# Shaping an antibody against a phage tail assembly protein

The target is a phage tail assembly protein from Bacillota, possibly a single domain of it: MAYEQKKDTINGVDYTFQKVPPREWVKIRQRCKDKNGQALEEKLYDEILSHIVVTPKITMDDFEEVEDMEAVMEAAITFQCRRAETV

The starting antibody Fv, numbered sequentially along each chain, is: VH: DVQLVESGGGLVQPGGSRKLSCAASGFTFSDYKMHWVRQAPEMGLEWVAYIFRSRGIAYYGDTVKGRFTISRDNPKNTLFLQMTSLRSEDTAMYYCARQLPTDFPVGRIMDYWGQGTSVTVSS VL: NIMLTQSPSSLAVSAGERVTMSCKSTQSLFNDLVDKNGLAWYQQKPGQSPKLLIYWASTRFSGVPDRFTGSGSGTDFTLTINSVQPEDLAVYYCHQTLDGTTFGGGTKLEIK

Predicted complex (target, then binder):
């Protein structure tokens, strides 16, 4: 299975991100919204760490600083939502 | 009122170094992510670098990666760009810019810009 | 990389006219997490630095006159100025804000 990956170093930690397939991404987005369609931020961040961040294996509780977690989320979301170049 | 004032530009020899400063006032500097953007004479805009609110988390454009370092001194309300190994294609007006806050960590929107400082790399 | 192409490169109109300019992206700028398009418009008057006009394709920044309207989605975006004023003489740049790395080449607006 050849999923697109990207490596990035954020605050001295080496991360590997992997794109989630379109169907799975739709499912993640749906289960991370409340009845009014508002994003459930904590649940979304858990899903991103579980499915998009391949290494290291971490949870939100493993971050010492909110801004380090925010940087990881920004990188993961940017990678997932950016369409790969096509011919 | 939000103000960003760049300084430290000037004429530099190829291969030389230069450190730019951006003095911020009129807002809580430490709450904002910051950018450097440059504009070569009669050219468009090129994003250069971006730094998170805390020290140490920074990103760079491919053309400057490895040569430029963005940093900040939050107690002094100052943003920096350390430039090394300068080339003629680095000749530009350099702007610092504040990132518009968003509720979610997406969107790199620059709401306020400084007036710029000029760097000329020439023999 | 995401490339942005602006057209026309320049145009001249009389005060009071309606102006439309285009920004086209090589990739969709729609971010399906926030359901918004990551595109901003900046105005740069002669001798000045850029100023934010529009972000998320259609949201006006604070203090921007309502004659400035952003529209479009996906890969095709438009900035419209209803009833151009003399002070609108500027170069207008689009900017993809998803990763923030790419600006368009600009559209120069002159007032006859």

All structures and binding outcomes here are computed predictions, and none has been tested by experiment.

## The heavy loops and the acidic helix

The first design makes the edit heavy P105S, which is predicted to impair binding. The proline, in CDR-H3, rests against target E70, M73 and E74, whereas the serine version cannot be placed with confidence. Proline offers a nonpolar ring and a stiff backbone, and losing either could matter.

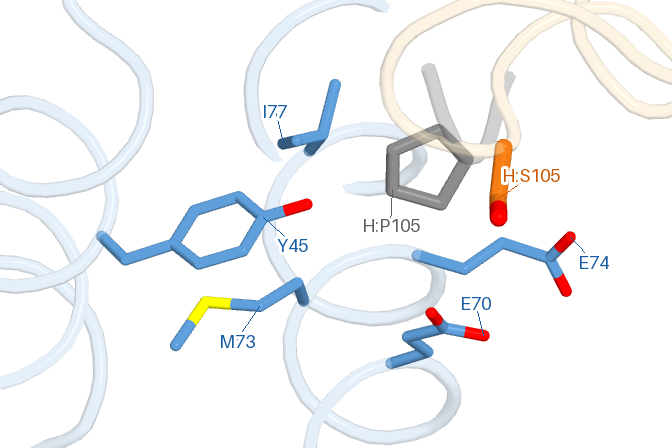
Heavy P105S near target E70, M73 and E74, with the old side chain in gray, the new one in orange and target residues in blue. Throughout, dashed lines are the polar contacts of just the one model drawn; the text counts only contacts that most of the models share.

Pairing heavy S54R with heavy D103E is predicted to improve binding. In CDR-H2, position 54 gives up a side-chain hydrogen bond to target E67 but keeps the backbone one. Position 103 makes no steady contact before or after, and heavy F104 loses touch with target Y45. These contacts don't explain the gain, but both edits carry forward.

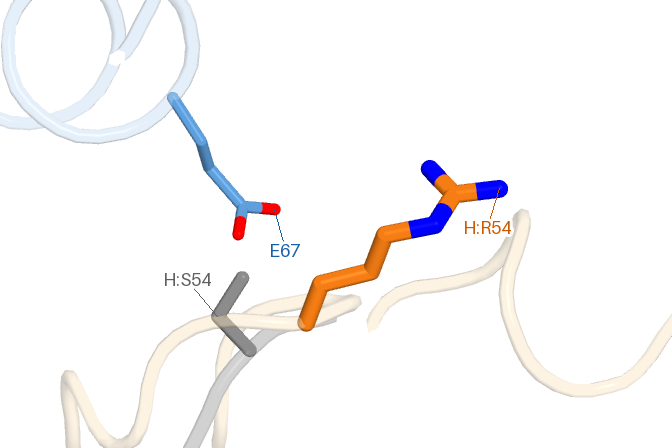
Heavy S54R beside target E67.

## Light CDR-L1 and the surrounding interface

With heavy R53K and light L33V, predicted binding stays about the same. The lysine retains the backbone hydrogen bond to target E67 but lacks arginine's packing there and its salt bridges to E67 and E70. The shorter valine still meets target W25 and I77, though not L44. Added packing by heavy F104 and light D32 may compensate. Neither edit is kept.

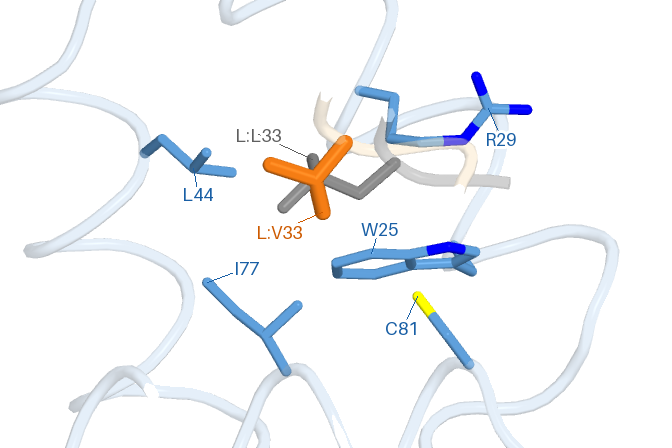
Light L33V among target W25, R29, L44, I77 and C81.

Next come light F30Y and light D35E, which together are predicted to improve binding. Position 30 only grazes the target with either ring. D35 merely brushes target R29 in the best design so far, while the longer glutamate forms a salt bridge with target K33. That extra reach is a plausible cause, although the edits are not tested apart. Both carry forward.

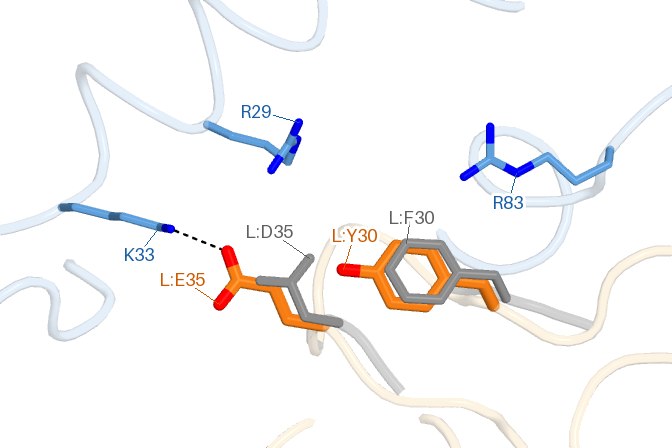
Light D35E and F30Y with target R29, K33 and R83.

## Heavy CDR-H2 and CDR-H3 around target E67 to E74

Combining heavy R55D and heavy P105G is predicted to impair binding severely. R55 lies against target E65 and E67 and forms a salt bridge with D68, but aspartate makes no steady contact in this acidic patch. Glycine trades the proline's packing for a faint touch on target E74. Either loss could be responsible, and both edits are dropped.

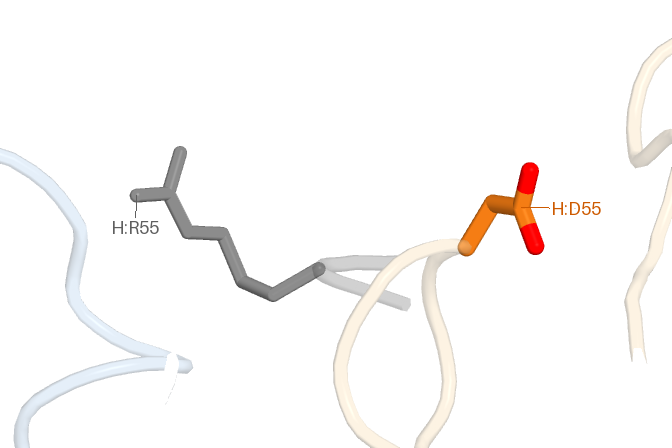
Heavy R55D, with the old binder laid onto the new pose and no target residue close enough to draw.

Heavy I57L, on its own, is predicted to impair binding. Isoleucine sits against target N11 and A71, while leucine only skims these and nearby E67 and D68. Heavy P105 also loses contact with target E74. The two side chains are equal in size, so the position of the branch probably decides the fit. Isoleucine stays.

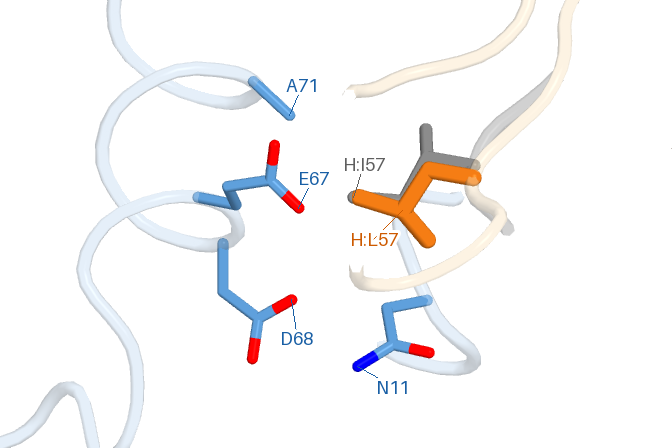
Heavy I57L near target N11, E67, D68 and A71.

The prediction for heavy R54K with heavy P105G is impaired binding. Lysine preserves the backbone hydrogen bond to target E67, but glycine again gives up the packing on E70 and M73 and hardly reaches E74. Extra contacts from heavy K33 and F104 evidently do not make up the difference. The missing proline is the likelier cause, and the design is set aside.

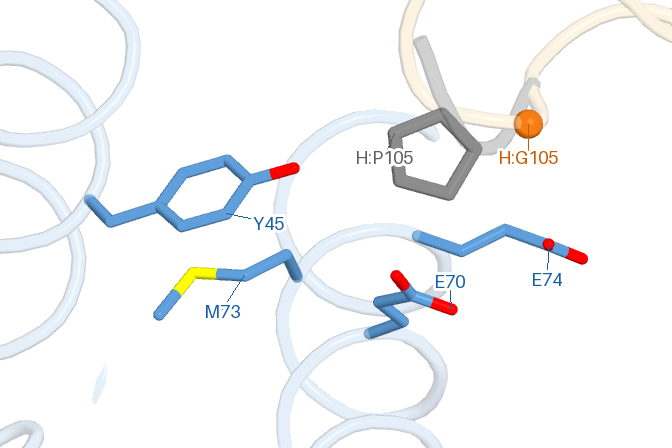
Heavy P105G with target Y45, E70, M73 and E74.

Changing heavy F52 to arginine, F52R, is predicted to impair binding sharply. The phenyl ring lies across target E67, E70 and A71. Arginine adds a salt bridge to E74 but loses the packing on E70, and heavy I57 comes away from target A71. Even on an acidic helix, a flexible charged side chain appears to be a poor substitute for this flat ring, so phenylalanine remains.

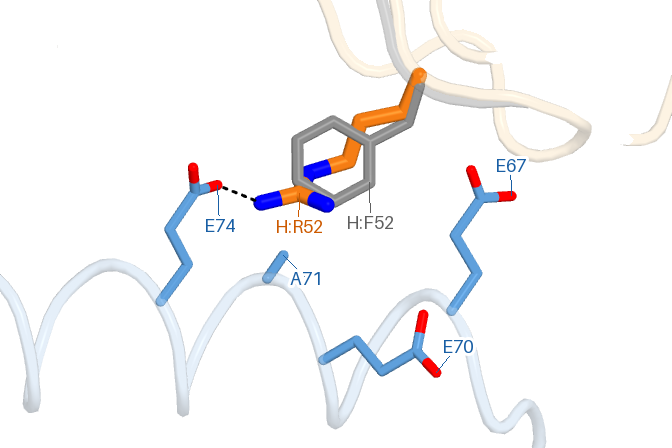
Heavy F52R against target E67, E70, A71 and E74.

Heavy R108W leaves predicted binding essentially unchanged. Arginine's salt bridge to target E74 gives way to a hydrogen bond and packing from tryptophan, while heavy K33 picks up a salt bridge to the same glutamate. E74 seems to accept either kind of partner here. The best design so far keeps its arginine.

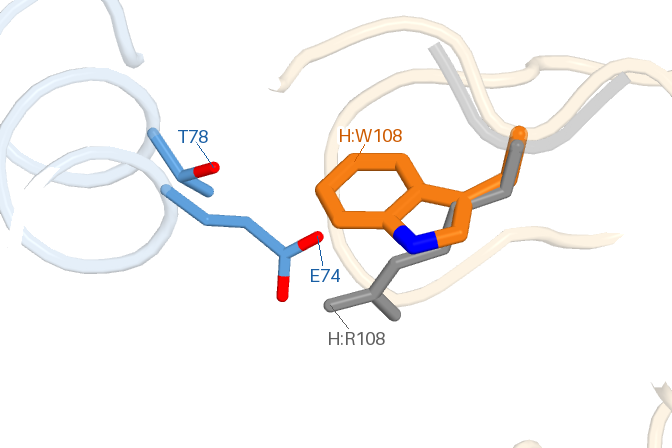
Heavy R108W beside target E74 and T78.

## The patch around target W25 and L44, and the contact with E67

A design with heavy R54G and light D32G is predicted to impair binding greatly. Both glycines keep their backbone hydrogen bonds, to target E67 and R29 respectively. However, light position 32 loses its hydrogen bond to target W25 and its packing on R29, and heavy R55 loses its salt bridge to target D68. Missing side-chain contacts and looser loops could both contribute. Neither glycine is retained.

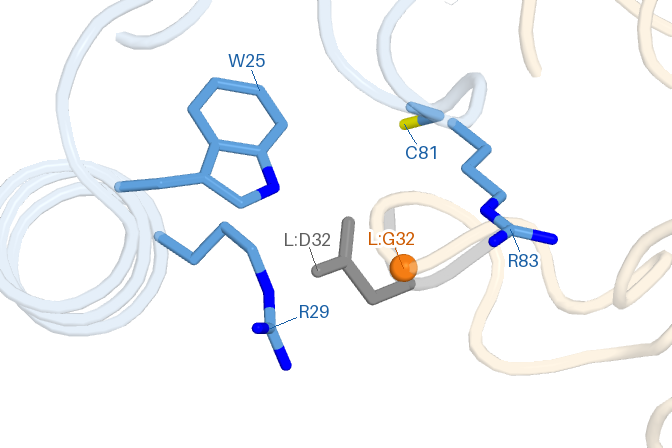
Light D32G near target W25, R29, C81 and R83.

Heavy F104M together with light L33A is also predicted to impair binding by a wide margin. L33 nestles among target W25, R29, L44 and I77, of which alanine reaches only I77. At heavy position 104, contact shifts from target A39 and L44 to E41 and Y45. Both positions thus let go of L44, suggesting that this hydrophobic patch needs to stay covered. The pair is discarded.

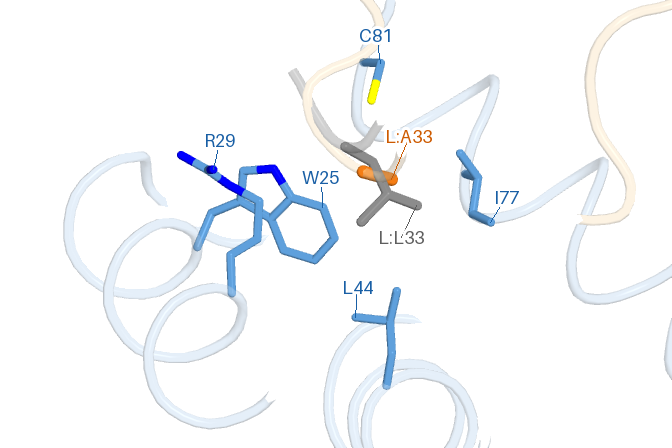
Light L33A with target W25, R29, L44, I77 and C81.

Introducing heavy R54D and light L33F is predicted to impair binding. Aspartate keeps the backbone hydrogen bond to target E67 but puts a negative charge beside it. Phenylalanine holds on to target W25, L44 and I77 and reaches I48, yet it loses R29, and heavy F104 moves off target L44. Charge repulsion, crowding or both may be at work, and neither edit is adopted.

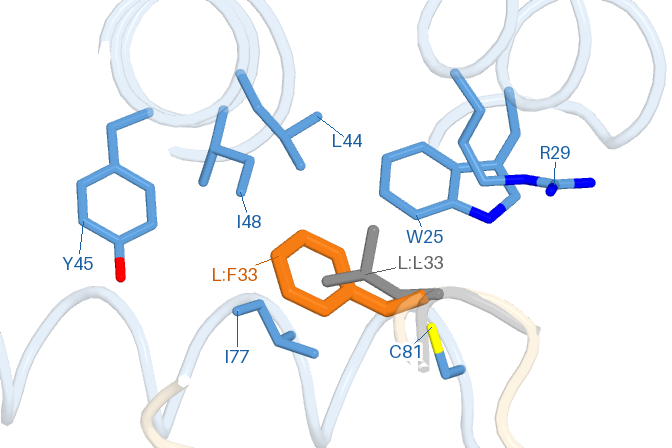
Light L33F among target W25, R29, L44, Y45, I48, I77 and C81.

Tried alone, heavy R54K makes no appreciable difference to predicted binding. Lysine has the same charge as arginine and makes the same backbone hydrogen bond to target E67. Arginine stays, but the result points to P105G as the main cost when those two edits are combined.

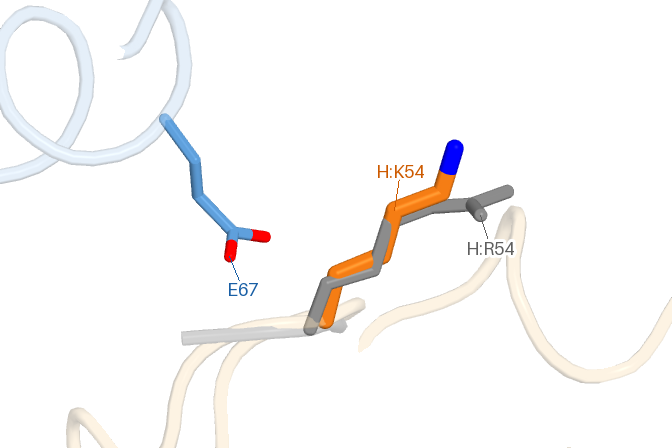
Heavy R54K next to target E67.

For light Y30E with light D32L, binding is predicted to be strongly impaired. Position 30 goes from a marginal touch on target C81 and R83 to one on R83 alone, and light N31 loses its packing on C81. Leucine keeps the backbone hydrogen bond to target R29 but, like glycine, loses the packing there and the hydrogen bond to W25. This recurring loss suggests that aspartate matters, though no design isolates it. Both edits are left behind.

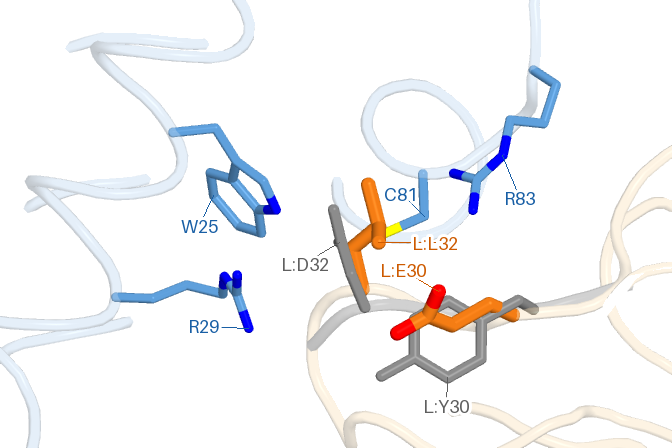
Light D32L and Y30E near target W25, R29, C81 and R83.

## Heavy CDR-H2 along the acidic helix

Heavy R55D by itself is predicted to leave binding about level. The arginine's contacts with target E65, E67 and D68 vanish, but neighboring heavy R54 now packs against E67 and takes over the salt bridge to D68. This apparent backup suggests that the earlier severe loss comes from P105G or from the combination. R55 is retained.

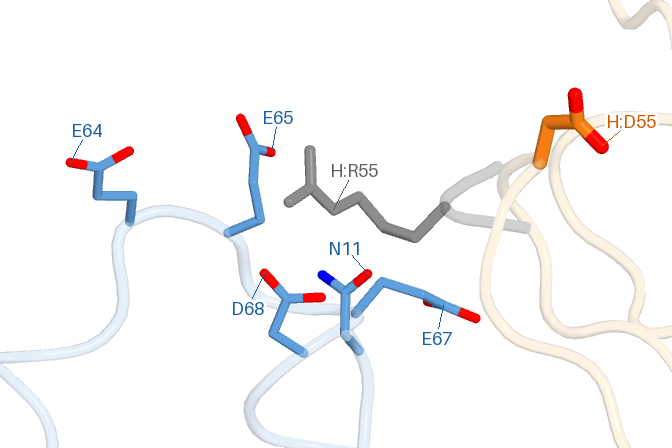
Heavy R55D with target N11, E64, E65, E67 and D68.

The edit heavy F52Y is predicted to improve binding. Tyrosine preserves the ring's packing on target E67, E70 and A71 and adds a hydrogen bond to E74. Heavy F104 also gains contact with target E41 and Y45, and heavy P105 with I77. Arginine reaches E74 from this position too, so tyrosine's advantage is probably that it does so while keeping the ring. The edit is kept.

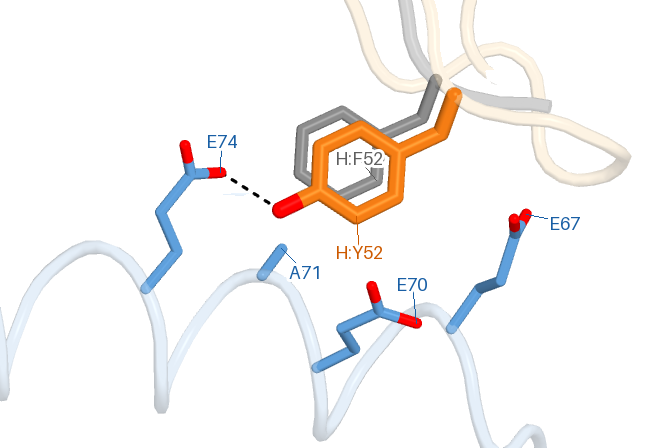
Heavy F52Y against target E67, E70, A71 and E74.

## What this target wants

The best design overall carries heavy F52Y, S54R and D103E with light F30Y and D35E. It is predicted to bind far better than the start, with a confidently modelled interface: VH: DVQLVESGGGLVQPGGSRKLSCAASGFTFSDYKMHWVRQAPEMGLEWVAYIYRRRGIAYYGDTVKGRFTISRDNPKNTLFLQMTSLRSEDTAMYYCARQLPTEFPVGRIMDYWGQGTSVTVSS VL: NIMLTQSPSSLAVSAGERVTMSCKSTQSLYNDLVEKNGLAWYQQKPGQSPKLLIYWASTRFSGVPDRFTGSGSGTDFTLTINSVQPEDLAVYYCHQTLDGTTFGGGTKLEIK

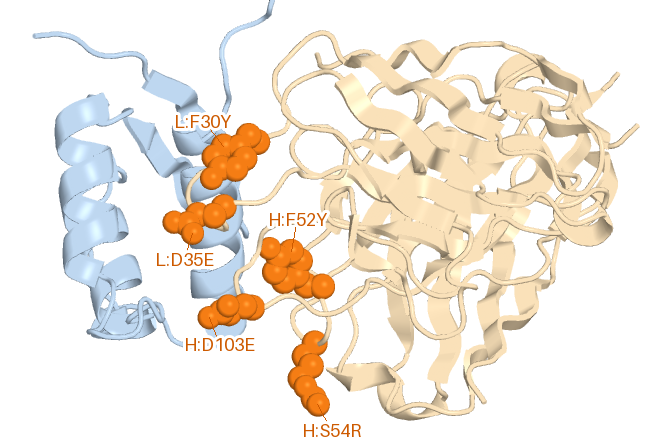
The final complex, with the target in pale blue, the binder in pale orange and side chains that differ from the start as orange spheres.

Along the target's acidic helix, the predictions favor shape as well as charge: an aromatic ring at heavy 52, preferably tyrosine, isoleucine at heavy 57 and proline at heavy 105. Heavy K33, R53, R55 and R108 supply salt bridges, and heavy Y50 hydrogen-bonds to target E74. Some of these charges appear replaceable, since heavy 55 tolerates aspartate and heavy 108 tolerates tryptophan. Heavy 54 accepts arginine or lysine.

On the hydrophobic patch around target W25, L44 and I77, the favored design uses heavy F104 and V106 with a medium-sized aliphatic residue, leucine, at light 33. Acidic light-chain residues meet the nearby polar and basic groups: D32 at target W25 and R29, E35 at target K33, and D99 at target R82. The preferences at heavy 104 and light 32, 33 and 35 are less certain because they come from paired edits.

The predictions argue against replacing heavy P105 with serine or glycine, putting arginine at heavy 52 or leucine at heavy 57, and, more tentatively, uncovering target L44 or removing the light D32 side chain. They favor adding a polar contact while leaving the existing packing intact.